# Nanobody designs against a Jeotgalicoccus rhodanese-like domain-containing protein

Target sequence: MDININEINTVLGKDGKVVIDVRETEELKETGFIPGAVHYPLSTFNLDELTLDKSKEYYLVCKSGGRSKRVQDHMLLHGYNANNIEGGMSEYHGVRSYF

Starting nanobody, numbered sequentially along the chain: EVQLVESGGGLVQPGGSLRLSCAASGVTGTIYHVGWFRQAPGKGREFVATHEWKGGTGRTNYADSVKGRFTISRDNAGNSVYLQMNSLRAEDTAVYYCLFVTENPYSPLFGDYYWGQGTQVTVSS

In silico complex, binder last:
Amino acid sequence: MDININEINTVLGKDGKVVIDVRETEELKETGFIPGAVHYPLSTFNLDELTLDKSKEYYLVCKSGGRSKRVQDHMLLHGYNANNIEGGMSEYHGVRSYF
Amino acid sequence: EVQLVESGGGLVQPGGSLRLSCAASGVTGTIYHVGWFRQAPGKGREFVATHEWKGGTGRTNYADSVKGRFTISRDNAGNSVYLQMNSLRAEDTAVYYCLFVTENPYSPLFGDYYWGQGTQVTVSS
Repeated sequence: MDININEINTVLGKDGKVVIDVRETEELKETGFIPGAVHYPLSTFNLDELTLDKSKEYYLVCKSGGRSKRVQDHMLLHGYNANNIEGGMSEYHGVRSYF
Repeated sequence: EVQLVESGGGLVQPGGSLRLSCAASGVTGTIYHVGWFRQAPGKGREFVATHEWKGGTGRTNYADSVKGRFTISRDNAGNSVYLQMNSLRAEDTAVYYCLFVTENPYSPLFGDYYWGQGTQVTVSS
């Protein structure tokens, strides 16, 4: 189920639930990122190479929800449980890690 | 502008059948995937059935929970996709969405994704 970024603590670090940040690496360097999220940038996102576990729930985040929606649609087409994080990093007020 | 309109949902008893239709208008690109997805209250959107149209394989995939009961098909003459749902169960209750994916030469990993607004299917005594 899609969630708002302010609900991220309901999924982040939870067993069977994976948060994926699909922003480009330079964006993570500029703004920081959510600790515990996995990073797969949109520009190189390839499900055949990633071999993600289909039994898990994926929650996709980007800056504002647009790019993550595209990745969600792509993952849904290929049989994954994929959920969009609305609002994205633009609306995130939690802890950030930096490179 | 691409618009997708689902129809054929409704209330049906367990064991019954429904046929969902999805009509697309405004499609100017090559359609290369079509599919049906569903979303029950409090759950994420779930894969139901897809069909690879462009690419020559004609490959059709179904979620394990619907195999043998549901059949996806496409109108060869028009831009419509169908879902025949037989032997319906209470757990099939959801909003059903159609998907059309067109080729996008500027997004080689992705197509353009067009979703319908959804049609409610309720399986209840």

All structures and binding effects here are computed rather than measured, and may be mistaken.

## Design 1

Q: What does L109N + Y113F do to the starting nanobody?

A: Predicted affinity decreases. In CDR3, L109 grazes target S43, F45 and H74, while N109 brushes only H74. Y113 lies against target D73, H74 and L77 and hydrogen-bonds to H74. Phenylalanine, lacking the hydroxyl, keeps D73 and L77 but loses H74. Binder F110 also leaves target F45. Either mutation could be responsible, and the starting nanobody remains the reference.

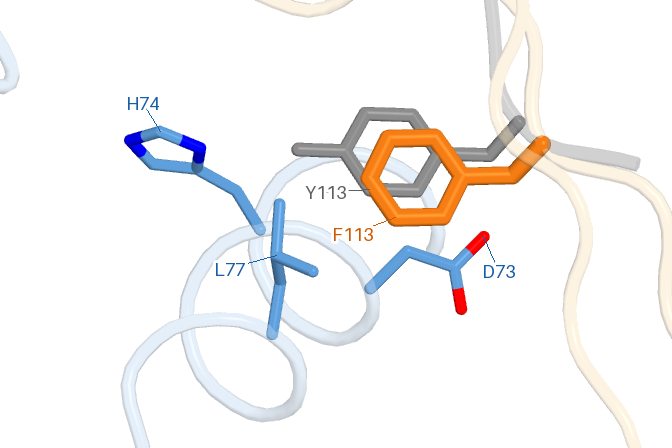
Y113F beside target D73, H74 and L77, with the old side chain gray, the new one orange and target residues blue. The close-ups each come from a single predicted structure, whose polar contacts are dashed; the description keeps to bonds found in a majority of the models.

## Design 2

Q: How does L99F + L109M + F110W fare?

A: Predicted binding is greatly reduced, and the complex cannot be modelled reliably. In the reference, L99 just reaches target L77, and F110 rests on target L42, F45 and H74. All three replacements are hydrophobic, so the trouble may be shape, particularly the larger rings at 99 and 110.

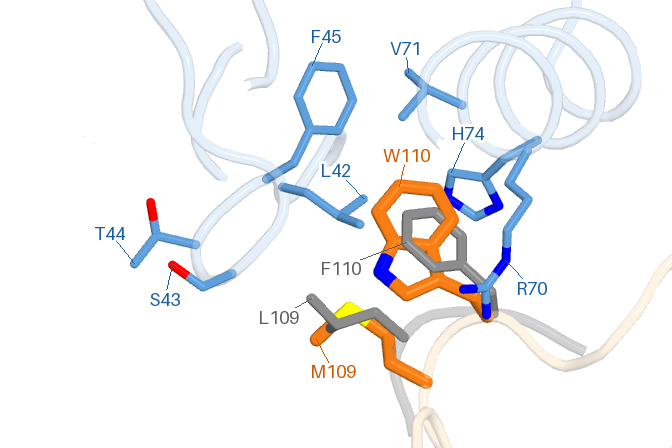
F110W and L109M near target L42, F45, R70, V71 and H74.

## Design 3

Q: What happens with H33Y + L109V?

A: The calculation strongly disfavors the pair and finds no dependable binding mode. H33, in CDR1, sits against target L77, where tyrosine would need more room. The shorter valine may lose leucine's light contacts at 109.

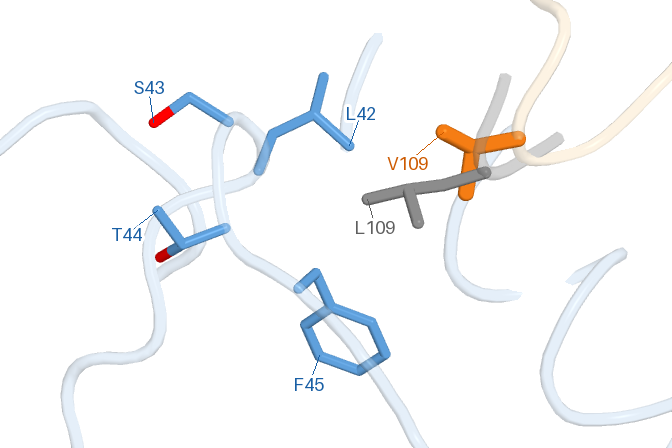
L109V near target L42, S43, T44 and F45.

## Design 4

Q: What is the effect of L109N + F110S?

A: Predicted affinity is much lower, and the nanobody's placement is uncertain. Serine cannot cover target L42 and F45 as the F110 ring does. Design 1 keeps a defined interface with N109, which casts suspicion on F110S or on making both neighbors polar.

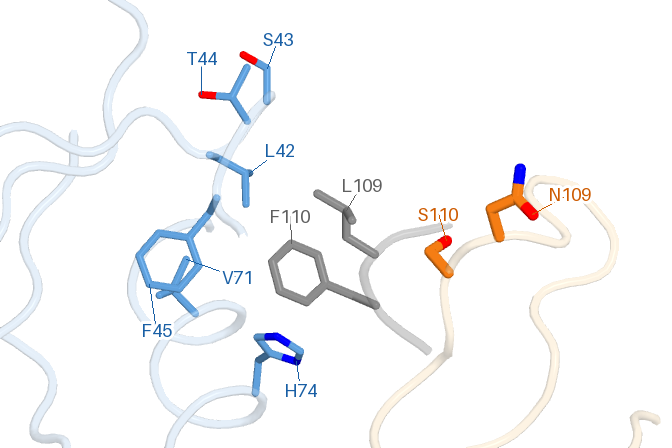
F110S and L109N, laid onto the reference pose, near target L42, F45, V71 and H74.

## Design 5

Q: How does the calculation rate H33R + Y113N?

A: These mutations are expected to hurt badly, and no trustworthy complex emerges. Both original rings contact target L77. A charged arginine and a small polar asparagine are plausibly poor partners for that leucine.

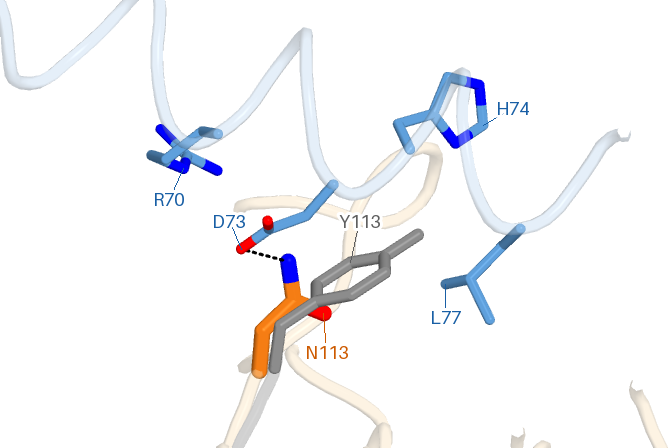
Y113N near target R70, D73, H74 and L77.

## Design 6

Q: What follows from L109I + Y113D?

A: Predicted affinity decreases sharply, with no well-defined pose. Isoleucine keeps position 109 hydrophobic but moves its branch point. Aspartate removes the Y113 ring and would bring negative charge close to target D73, a possible source of repulsion.

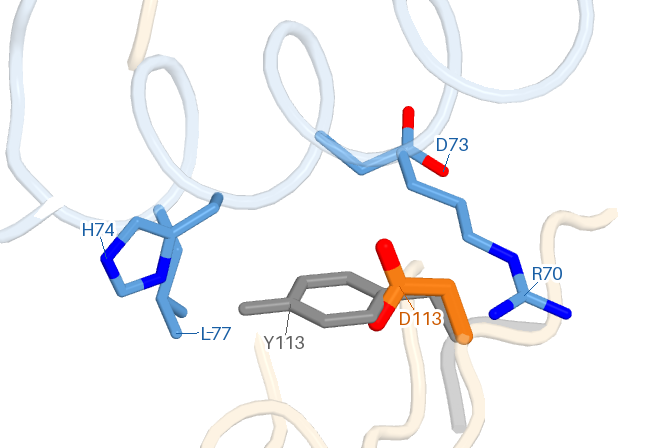
Y113D, laid onto the reference pose, near target R70, D73, H74 and L77.

## Design 7

Q: How does L109R + F110L + Y113W compare with the reference?

A: Its predicted binding is far weaker, and its contacts cannot be assigned. It puts a charge at 109, removes the ring that meets target L42 and F45, and replaces the tyrosine bonded to target H74 with a bulkier residue. Any of these could disrupt the fit.

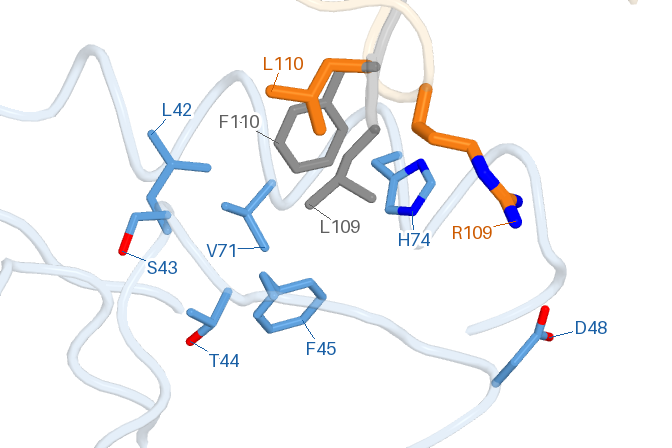
F110L and L109R, laid onto the reference pose, near target L42, F45, V71 and H74.

## Design 8

Q: What does Y32S + P105E + P108L do?

A: Predicted affinity increases. None of the original residues contacts the target consistently, nor does S32 or E105, but L108 now rests on target L77. Neighboring L109 gains contact with target L42 and V71, plus a backbone hydrogen bond to target R70, while F110 gives up target F45 and H74.

Removing the prolines may let CDR3 settle differently, although no single mutation can be credited. This design becomes the reference.

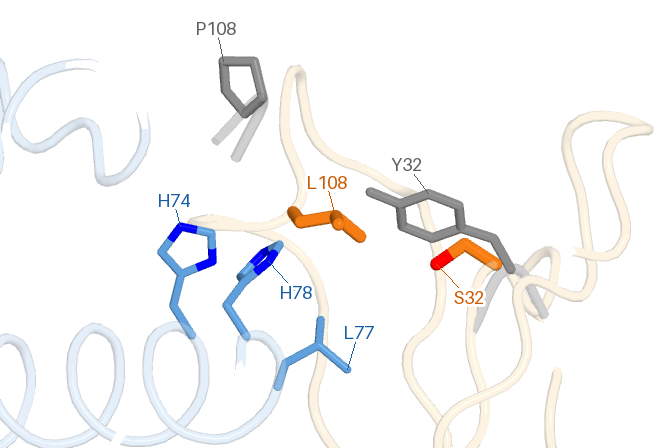
P108L and Y32S, with the old binder laid onto the new pose, and target H74, L77 and H78.

## Design 9

Q: What happens when L99W + F110M + G111Y is added?

A: Predicted binding is severely reduced, leaving no credible pose. In the reference, F110 lies against target L42 and R70, and the G111 backbone hydrogen-bonds to R70. Tyrosine may not adopt glycine's backbone shape, methionine lacks a flat ring, and tryptophan at 99 could crowd target L77.

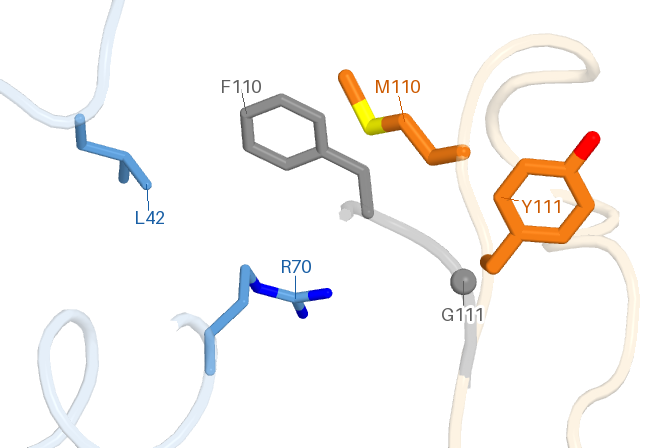
F110M and G111Y, laid onto the reference pose, near target L42 and R70.

## Design 10

Q: How does L109N + Y113M fare?

A: It is heavily disfavored by the calculation, and its binding mode is unresolved. L109 now nestles against target L42, V71 and H74, a largely nonpolar site that probably suits asparagine poorly. Methionine also removes the ring spanning target D73, H74 and L77.

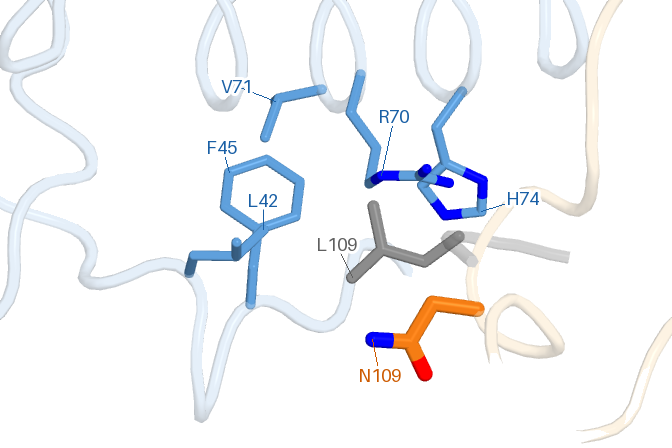
L109N, laid onto the reference pose, near target L42, F45, R70, V71 and H74.

## Design 11

Q: What is the effect of G58D + Y106R?

A: Predicted binding is improved, and both mutations join the reference. Neither position 58 in CDR2 nor 106 in CDR3 makes a lasting target contact before or after, so the contacts do not explain the gain.

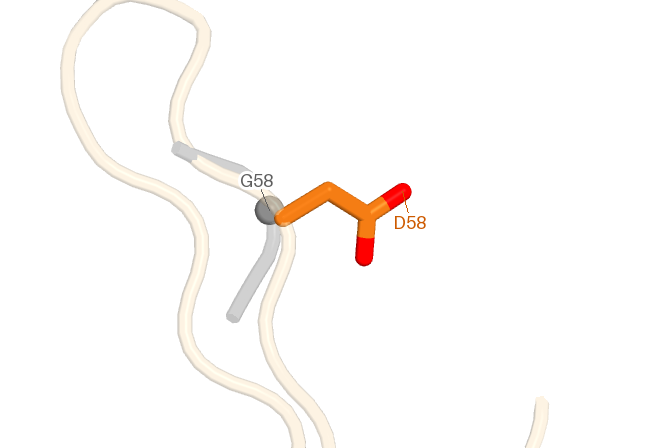
G58D, with no target residue close enough to be drawn.

## Design 12

Q: How does the calculation rate L108D + F110L?

A: Predicted affinity is much lower. D108 forms a salt bridge with target R70 but abandons leucine's contacts with target L77 and H78. L110 keeps target L42 and R70 and adds V71 and H74. Meanwhile, binder L109 loses target L42 and its backbone bond to R70, and framework F47 leaves target G79. The new contacts apparently cannot make up for those lost, so the reference stands.

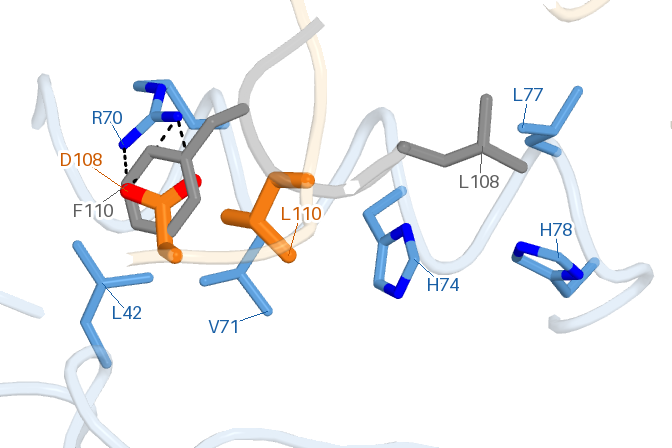
F110L and L108D with target L42, R70, V71, H74, L77 and H78.

## Design 13

Q: What follows from G29K + L108V?

A: Predicted affinity is higher, making this design the reference. Position 29, in CDR1, has no stable target contact as either residue. At 108, leucine's contacts with target L77 and H78 give way to valine's with target H74. A compact hydrophobic side chain may fit well here, but an indirect effect of K29 cannot be excluded.

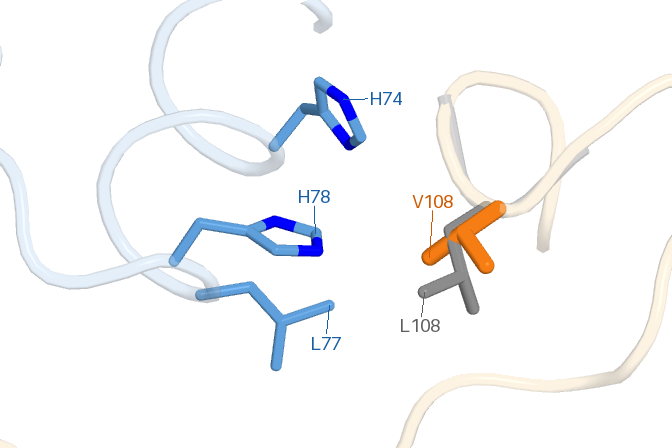
L108V beside target H74, L77 and H78.

## Design 14

Q: What does T50V + L109W + F110V do?

A: The combination is expected to hurt greatly, and no reliable complex is found. L109 is by now surrounded by target L42, F45, R70, V71 and H74, where tryptophan may be too large. Valine shortens the reach of 110 toward target L42 and R70. It also removes a hydroxyl at CDR2 position 50, which only skims target L77.

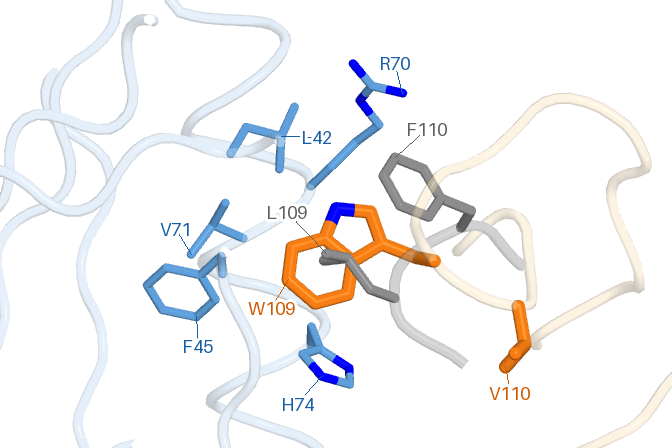
L109W and F110V near target L42, F45, R70, V71 and H74.

## Design 15

Q: How does V101I + L109R + F110W compare with the reference?

A: Predicted affinity decreases steeply, and the pose becomes uncertain. Arginine would place a positive charge in leucine's hydrophobic site, beside target R70. The other mutations enlarge V101, which touches target L77, and F110, so crowding is also possible.

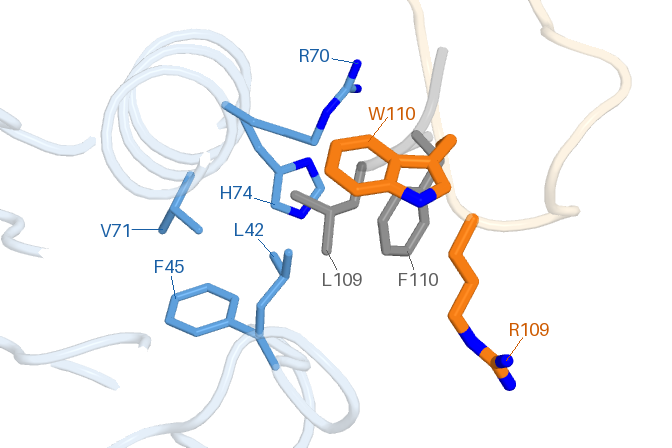
L109R and F110W, laid onto the reference pose, near target L42, F45, R70, V71 and H74.

## Design 16

Q: What happens with L99I + L109W?

A: Predicted binding is greatly reduced, with no convincing placement on the target. L99I is a modest change to a residue that only brushes target L77. Overfilling the site around 109 seems the likelier cause, as may happen in design 14, though L109W is never tested alone.

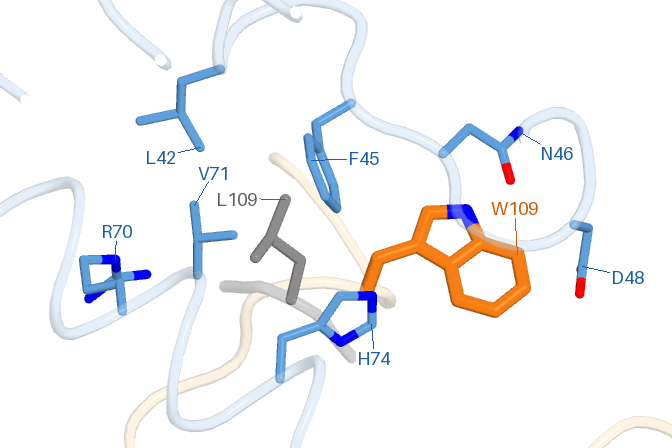
L109W near target L42, F45, R70, V71 and H74.

## Design 17

Q: What is the effect of H33Y + F110R?

A: The calculation strongly disfavors it and cannot settle on a pose. As in design 3, tyrosine enlarges the ring against target L77. Arginine at 110 would face hydrophobic L42 and like-charged R70 on the target, probably a poor match for both.

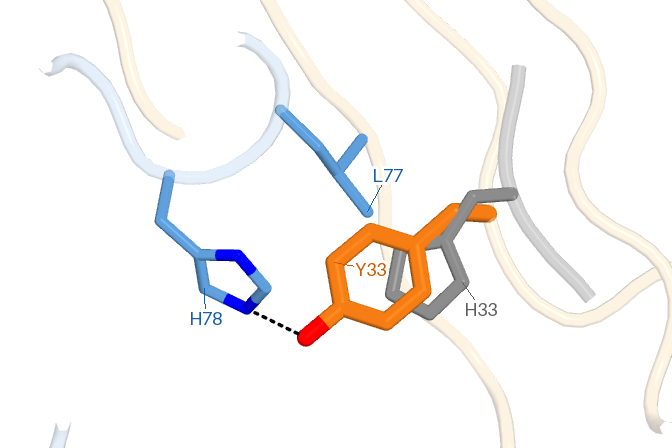
H33Y near target L77 and H78.

## Design 18

Q: How does V108E + Y113M fare?

A: Predicted affinity is far lower, and the interface cannot be defined. Both original residues contact target H74. Glutamate replaces a small hydrophobic group with a charge, while methionine offers neither tyrosine's ring nor its hydroxyl for hydrogen bonding. The reference is unchanged.

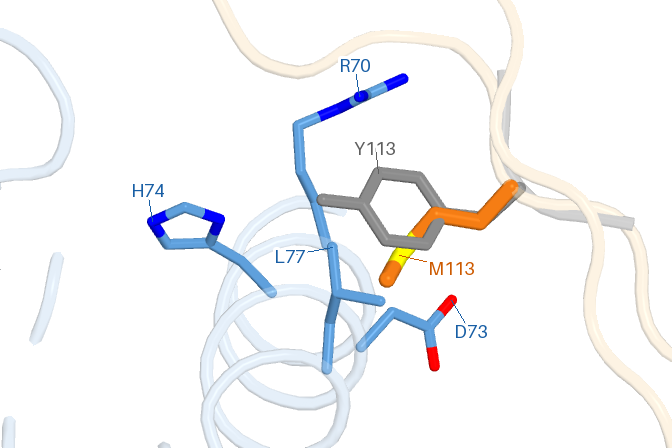
Y113M, laid onto the reference pose, near target R70, D73, H74 and L77.

## The final design

Design 13 is the best overall, with a confidently modelled interface and much higher predicted affinity than the start. It carries G29K + Y32S + G58D + P105E + Y106R + P108V.

Final sequence: EVQLVESGGGLVQPGGSLRLSCAASGVTKTISHVGWFRQAPGKGREFVATHEWKGGTDRTNYADSVKGRFTISRDNAGNSVYLQMNSLRAEDTAVYYCLFVTENERSVLFGDYYWGQGTQVTVSS

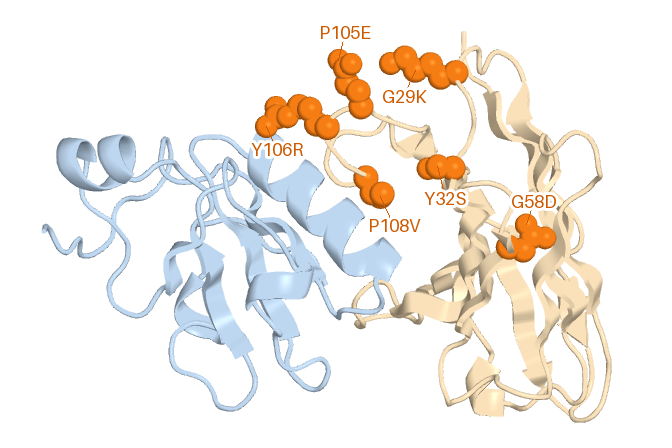
The final complex, with the target pale blue, the binder pale orange and side chains that differ from the start as orange spheres.

## What this target wants

The predictions favor a binder that covers the target's helical stretch from R70 to L77, along with loop residues L42 and F45. CDR3 does much of this. Leucine at 109 fills the site formed by target L42, F45, R70, V71 and H74, and phenylalanine at 110 lies against L42 and R70. The backbones of L109 and G111 hydrogen-bond to R70. Tyrosine at 113 supplies a ring over target D73, H74 and L77 and a hydrogen bond to H74. Position 108 appears to suit valine or leucine.

Binder H33, V101 and framework F37 gather around target L77. Binder F37 and W115 cover target L76, W115 hydrogen-bonds to target D73, and binder F47 meets target G79.

The predictions favor keeping H33, L99, L109, F110, G111 and Y113, since every design that replaces any of them is disfavored, even with similar chemistry. They also argue against acidic residues at 108, extra bulk or charge at 109, and trading hydrophobic contacts for a salt bridge. Because mutations always come in groups, these preferences are inferences. All the predicted gains come from designs that leave those core residues intact and change position 108 or loop positions with no steady target contact.